# Designing a minibinder against a DUF4031 domain-containing protein

The target is a DUF4031 domain-containing protein, or possibly one domain of it: MTVFIDDMYRYAIGQFRGMQMSHMIADTDAELHALATLIGMKHEWYQGDHYDVPVARRDQALVFGAVAVTWRQCGAMRRRRQVEGRCGAPEEAVRWYAGWRRAQKISTGET

The starting design is an 89-residue minibinder: MKEQDFSSLSSEELAEFLEYVLFMAEGLESFPSEMAEGPESNAEKVIRELRRLFKRFLETGNKEEVLRFLEKNRELFSQLWESFWEDRQ

Predicted complex (target, then binder):
């Protein structure tokens, strides 16, 4: 299973319209939409690379095989998918992101 | 744990943190209203203003306005800050 769900619901930034939201992402849109359907999310709620999942539905996503990740890992994996086409492994994501940021700094001429 | 000292951040550290926060906040403002269970949250208002201030910071290099904003909203940002940097070692 290559669907992931983060822990943003724990943070104030995840508070939205009376709900506590997490990001659900995946290596492919097909996997993402399939699990979103299983937990009752409508396709029109898709945000281009993720669903915002209220905490009330988060446990169901985990039951259907979503892998829990941290807020920090999720953002790194979202960027990796944009750059490389897949989220990749959560345990490597933050290290990958640091390398990507360093390369962006070089391309802006700050080195 | 030491109190968060935003003023000690380099411009690079500040840019990296804020870009990440705003990246993770993408899409929330276009979320369908039919799922809403309450009014617009303080976090939503804070993110909207942060997006404006971050753009100005990138254009001018002046971090003072953003630092004052982080201080004004310290409770929100200190939690995110700790989460963001816990693995930079």
């Amino acid at each position: 299973m290559t669907v992931f769900i983060d822990d943003m619901y724990r943070y104030a930034i995840g508070q939205f319209r009376g709900m506590q939201m997490s990001h659900m992402i995946a290596d492919t849109d097909a996997e993402l939409h399939a699990l979103a359907t299983l937990i009752g999310m409508k396709h029109e709620w898709y945000q281009g690379d993720h669903y915002d999942v209220p905490v009330a539905r988060r446990d169901q996503a985990l039951v259907f095989g979503a892998v829990a990740v941290t807020w920090r890992q999720c953002g790194a994996m979202r960027r990796r998918r944009q750059v490389e086409g897949r989220c990749g492994a959560p345990e490597e994501a933050v290290r990958w992101y640091a390398g990507w940021r360093r390369a962006q700094k070089i391309s802006t001429g700050e080195t | 744990m030491k109190e968060q000292d935003f003023s000690s951040l380099s411009s690079e550290e500040l840019a990296e943190f804020l870009e990440y926060v705003l990246f993770m906040a993408e899409g929330l403002e276009s979320f369908p209203s039919e799922m809403a269970e309450g009014p617009e949250s303080n976090a939503e208002k804070v993110i909207r203003e942060l997006r404006r201030l971050f753009k100005r910071f990138l254009e001018t290099g002046n971090k003072e306005e953003v630092l004052r904003f982080l201080e004004k909203n310290r409770e929100l940002f200190s939690q995110l800050w700790e989460s963001f940097w816990e693995d930079r070692q």

The site mixes nonpolar side chains with many positive charges. The binder's first and third helices meet a helical region of the target, where Trp71, Gly75 and Tyr97 lie among Arg72, Arg78, Arg79 and Arg101. A long binder loop and the start of the second helix cover the target's Ile13, Gln15, Phe16, Arg17 and Trp45.

All structures and binding effects here are model predictions, so experiments might show something different. Each mutant is built on the best design so far, called the baseline, and compared with it.

1. What happens on changing leucine 28 to isoleucine in the binder's long loop? The mutant is more likely to bind, by the model. Leu28 rests against the target's Phe16 and Asp52, while Ile28 keeps only Phe16. Nearby, the backbones of binder Met24 and Glu26 gain hydrogen bonds to the target's Trp71 and His23, respectively. Isoleucine branches closer to the backbone, so it may help by shaping the loop. The edit is carried forward.

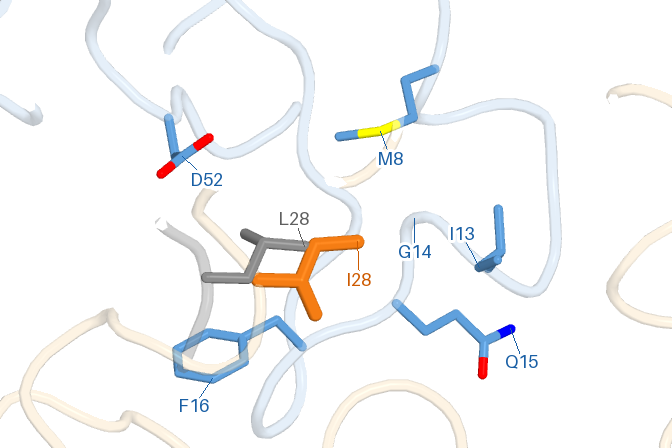
Leucine 28 (gray) to isoleucine (orange), with target residues in blue, including Phe16 and Asp52. These views use one predicted model apiece and draw its polar contacts as dashes; the text goes by what most predictions agree on, which may be fewer bonds.

2. How does the binder fare with methionine 24 to tyrosine in the first helix and glycine 38 to glutamate in the loop? The calculation strongly disfavors the pair. Met24 fits against the target's Trp71 and Gly75, whereas Tyr24 only grazes the target's Met8 and His23. Binder Glu38 touches target Arg17, but binder positions 37 and 38 both lose their hydrogen bonds to that arginine's backbone. Either the bulky ring or the loss of glycine's flexibility could be responsible.

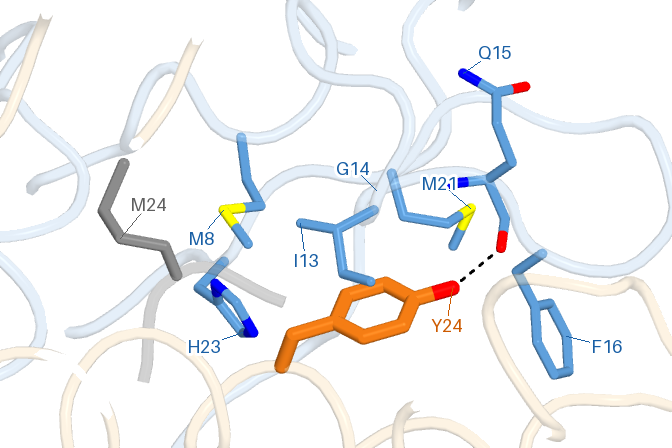
Methionine 24 to tyrosine near target Met8 and His23, with the old binder laid onto the new pose.

3. What does phenylalanine 23 to isoleucine do in the first helix? It is predicted to impair binding. Phe23 lies across the target's Gly75, Arg78 and Arg79. Ile23 trades the packing against Arg78 for target Tyr97, the binder shifts, and its Glu19 loses a salt bridge to target Arg79. A flat ring probably covers the glycine and the arginine stems better than a short, branched chain.

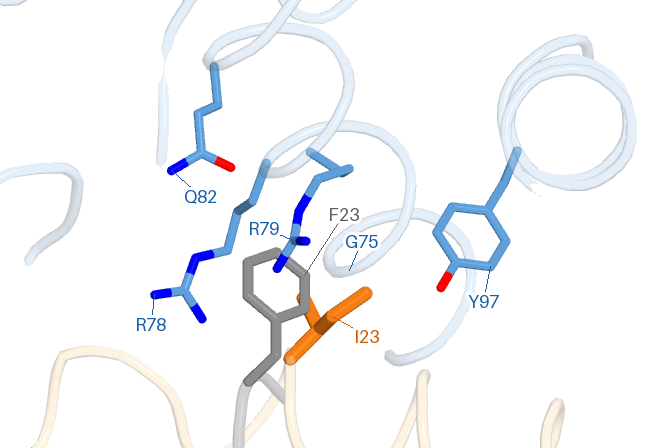
Phenylalanine 23 to isoleucine, with target Gly75, Arg78, Arg79 and Tyr97.

4. What follows from methionine 24 to leucine in the first helix, together with aspartate 87 to glutamate in the third? The result is a large predicted loss. Leu24 touches the target's Met8, His23 and Trp71 but leaves Gly75, and its backbone hydrogen bond moves from Trp71 to His23. Binder Glu87 preserves the salt bridge to target Arg72. That makes position 24 the likelier cause, although the two edits are not tested separately.

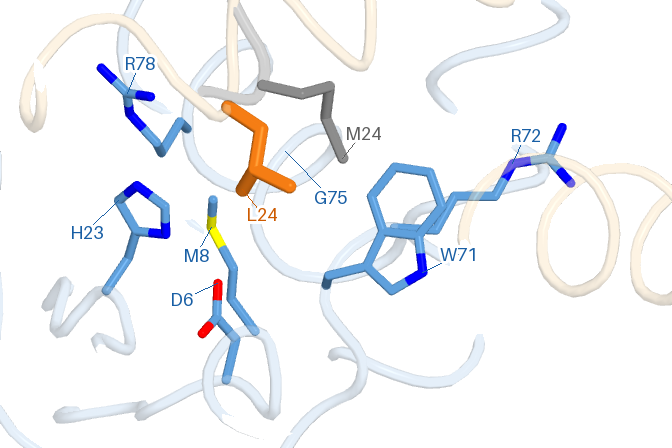
Methionine 24 to leucine, with target Met8, His23, Trp71 and Gly75.

5. How do glutamate 16 to valine in the first helix and phenylalanine 84 to leucine in the third affect the design? By the model, it is much less likely to bind. Position 16 gives up the target's Lys105 for faint contact with Tyr97 and Arg101, while position 84 moves from the target's Arg101 to Trp71 and Arg72. The binder shifts, and its Met24 and Glu26 lose their backbone bonds to target Trp71 and His23. The smaller side chains may seat the helices differently, but neither can be blamed alone.

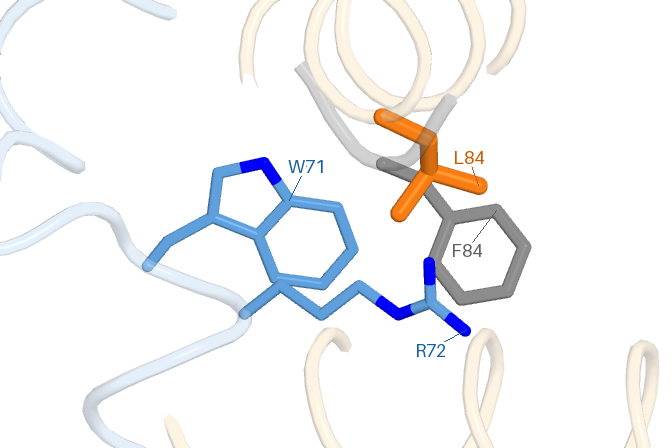
Phenylalanine 84 to leucine near target Trp71 and Arg72, with the old binder laid onto the new pose.

6. What if the first helix takes phenylalanine 23 to glutamate? The mutant is disfavored by the calculation. Glu23 still meets the target's Gly75 and Arg78 and forms a salt bridge with Arg79. However, binder Glu19 loses its own bridge to that arginine, and the binder moves. One charge pair simply replaces another, which apparently does not repay the loss of the ring.

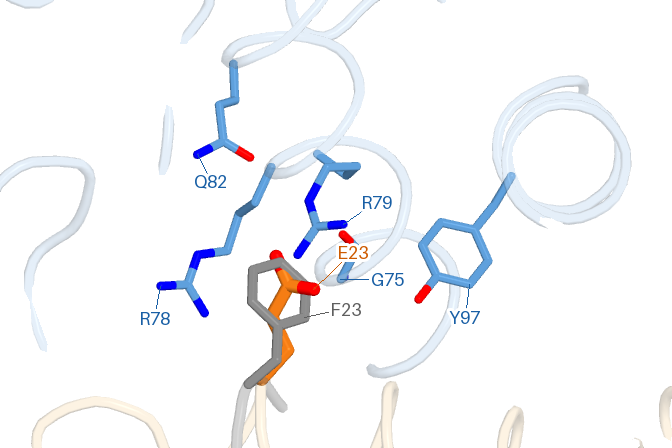
Phenylalanine 23 to glutamate, with target Gly75, Arg78 and Arg79.

7. What comes of two loop edits, methionine 35 to glutamine and glutamate 40 to phenylalanine? Together they bring a predicted loss. Met35 leans on target Trp45, but the more polar Gln35 finds no lasting partner. Glu40 has a salt bridge to target Arg17, while Phe40 merely brushes that residue and target Phe16. The binder shifts, plausibly because its loop is less well anchored.

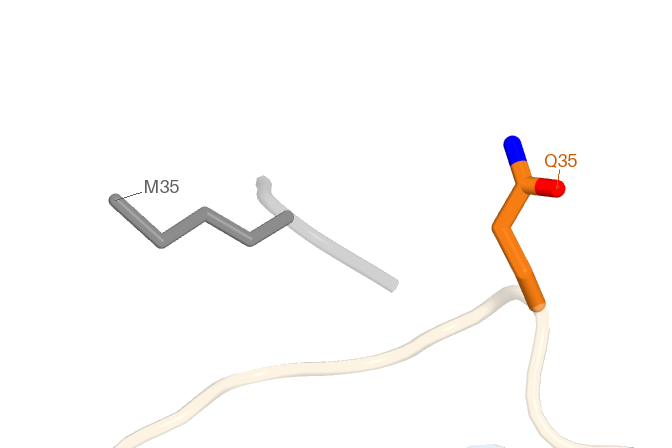
Methionine 35 to glutamine, with the old binder laid onto the new pose and no target residue close enough to draw.

8. How does methionine 24 to asparagine fare in the first helix? It is predicted to impair binding severely. Asn24 touches the target's His23 and Trp71 but loses Gly75, and its backbone bond switches from Trp71 to His23 as the binder moves. This single edit shows that position 24 matters in its own right. Tyrosine, leucine and asparagine all miss target Gly75, suggesting that methionine's long, flexible shape is what fits here.

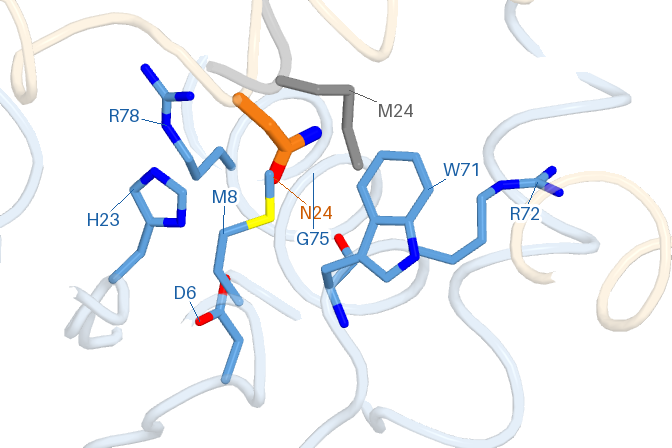
Methionine 24 to asparagine, with target His23, Trp71 and Gly75.

9. What is the effect of tyrosine 20 to valine, also in the first helix? The model finds this mutant less likely to bind. Tyr20 sits against target Tyr97, and Val20 keeps that contact while adding target Trp71. Yet the binder shifts, separating its Glu19 from target Arg79 and its Phe23 from target Gly75. The larger ring may hold the helix where its neighbors fit best.

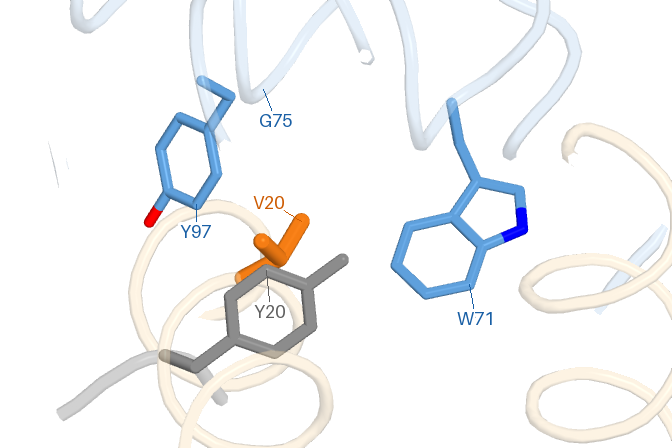
Tyrosine 20 to valine, with target Trp71, Gly75 and Tyr97.

10. Where does serine 41 to valine in the loop leave the design? It gives a predicted loss. Ser41 nestles against target Gln15 and forms a hydrogen bond with its backbone. Val41 has no hydroxyl to make that bond and only skims target Arg17. The small polar side chain seems to pin this part of the loop.

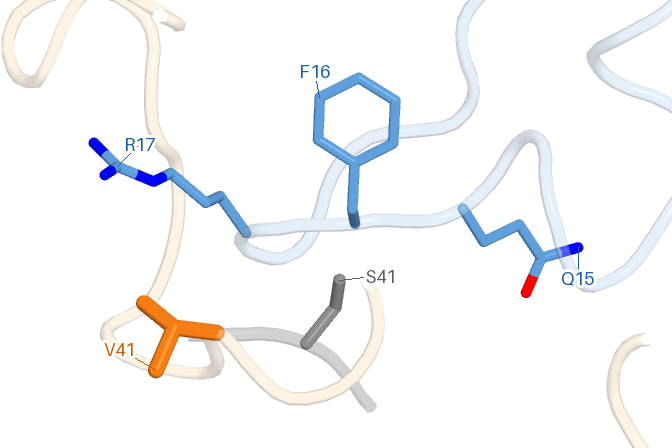
Serine 41 to valine, with target Gln15, Phe16 and Arg17.

11. What about serine 41 to tryptophan? The calculation disfavors it. Trp41 reaches target Met19, but the hydrogen bond to target Gln15 is gone and the binder shifts. Replacements of very different sizes both lose that bond, which supports the idea that serine's hydroxyl is the useful feature.

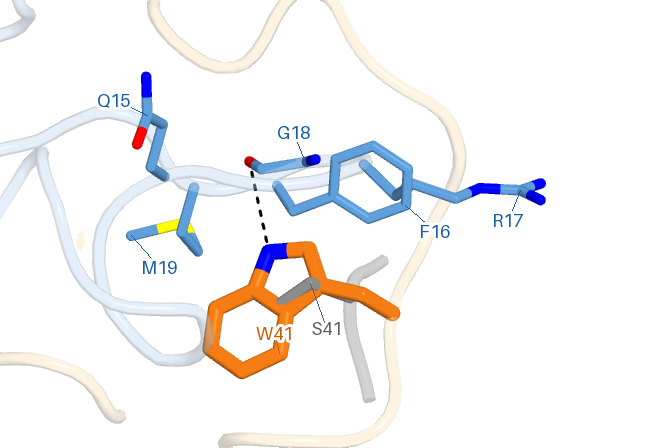
Serine 41 to tryptophan, with target Gln15, Arg17 and Met19.

12. How do serine 33 to glutamate in the loop and glutamine 79 to glutamate in the third helix play out? Predicted binding is essentially unchanged. Position 33 has no stable contact before or after, and binder Glu79 keeps the target's Tyr11 while letting go of Trp71. Extra negative charge seems to offer little when it finds no positive partner. The baseline stays as it is.

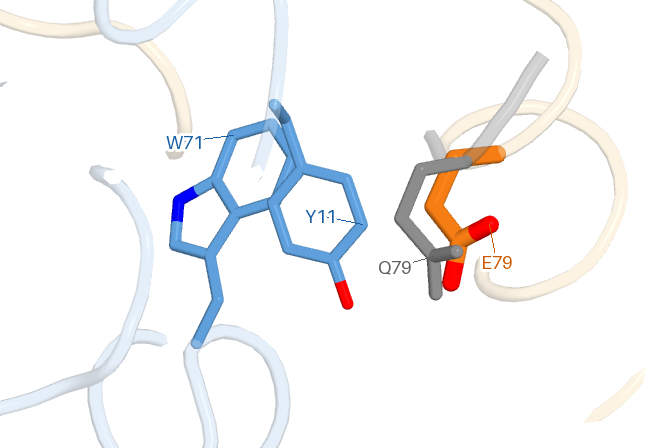
Glutamine 79 to glutamate, with target Tyr11 and Trp71.

13. What does leucine 80 to tryptophan bring to the third helix? Binding becomes less likely, by the model. Leu80 touches the target's Trp71, and Trp80 reaches its Met8 and Ile13 as well. Meanwhile, binder Leu76 parts from target Ala12, and binder Met24 loses its backbone bond to target Trp71. The large ring may win its contacts at its neighbors' expense.

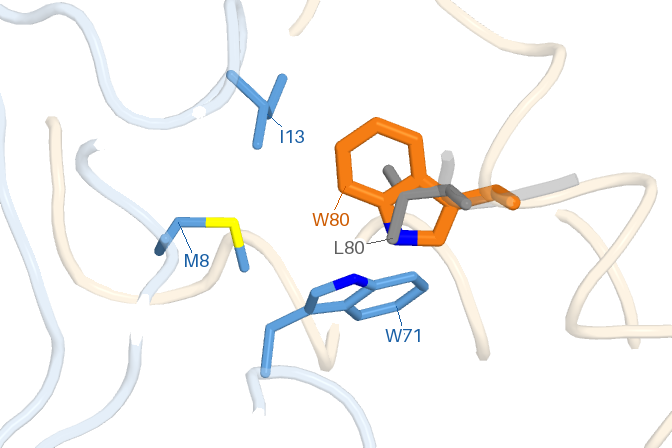
Leucine 80 to tryptophan, with target Met8, Ile13 and Trp71.

14. How does the design respond to alanine 43 to tryptophan in the second helix? The edit is predicted to impair binding. Both side chains rest on target Ile13, so the added bulk finds no new partner. Elsewhere, binder Glu19 loses its bridge to target Arg79, and the backbone bonds to target Trp71 and His23 disappear. The local contact does not explain these changes.

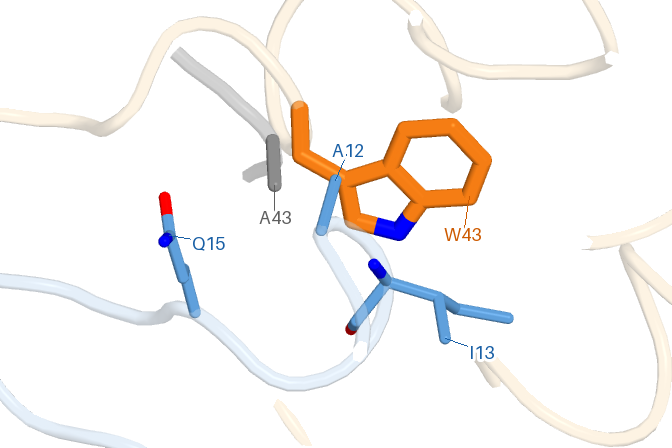
Alanine 43 to tryptophan, with target Ala12, Ile13 and Gln15.

15. What happens with arginine 88 to tryptophan at the end of the third helix? The mutant is disfavored by the calculation. Arg88 touches target Lys105, with its positive charge close to both that lysine and target Arg101. Trp88 removes the possible repulsion but makes no lasting contact, and the backbone bonds to target Trp71 and His23 are lost. Why the effect spreads so far is unclear.

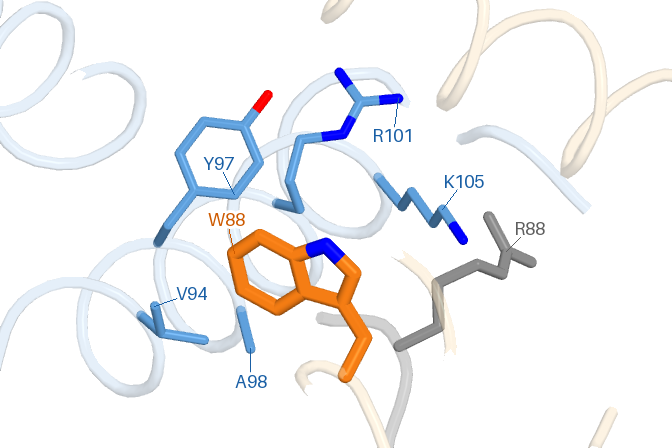
Arginine 88 to tryptophan, with target Tyr97, Arg101 and Lys105.

16. What results from glutamate 16 to isoleucine in the first helix and serine 83 to aspartate in the third? The pair gives a predicted gain. Position 16 exchanges the target's Lys105 for Arg101 and Ile106, whose hydrocarbon portions suit isoleucine. Asp83 adds a salt bridge where Ser83 only touches target Arg72, and the backbone of binder Asp87 gains a hydrogen bond to target Arg102. The benefit could come from packing, charge pairing or both, and both edits join the baseline.

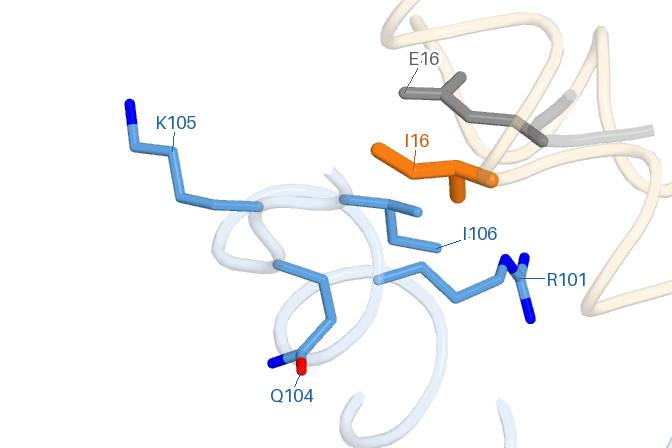
Glutamate 16 to isoleucine, with target Arg101, Lys105 and Ile106.

The best design overall combines leucine 28 to isoleucine, glutamate 16 to isoleucine and serine 83 to aspartate. By the model, it is far more likely to bind than the starting design, and its interface is predicted with confidence.

Its sequence is: MKEQDFSSLSSEELAIFLEYVLFMAEGIESFPSEMAEGPESNAEKVIRELRRLFKRFLETGNKEEVLRFLEKNRELFSQLWEDFWEDRQ

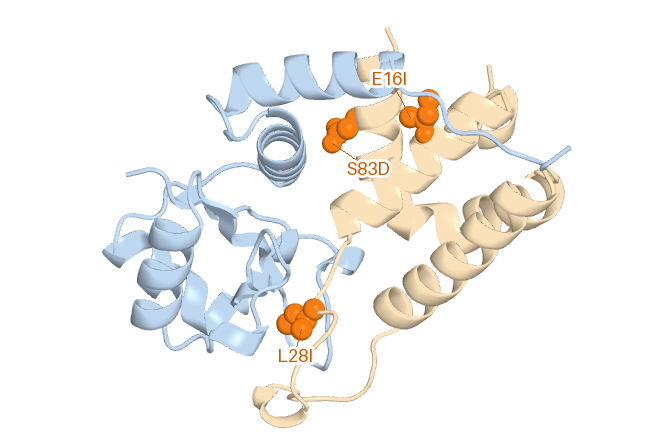
The whole final complex, with the target pale blue, the binder pale orange and the changed side chains Ile16, Ile28 and Asp83 as orange spheres.

Against this target, the predictions favor a first helix with flexible Met24 on the target's Trp71 and Gly75, and aromatic rings at binder positions 20 and 23 facing target Tyr97 and the Arg78 and Arg79 pair. The bond from Met24's backbone to target Trp71 is missing in every disfavored mutant, so it may mark a well-seated helix without necessarily being the cause.

In the binder's loop, the predictions favor isoleucine at 28 against target Phe16 and serine at 41 for the backbone of target Gln15. Binder Met35, Gly38 and Phe84 also look worth keeping, though that evidence comes from paired edits. Nonpolar Ile16 beside target Ile106 and acidic Asp83 beside target Arg72 are favored together.

The calculations argue against replacing binder Met24, removing the rings at 20 and 23, or placing tryptophan at 41, 43, 80 or 88. New contacts appear most useful when they leave the existing fit around Met24 intact.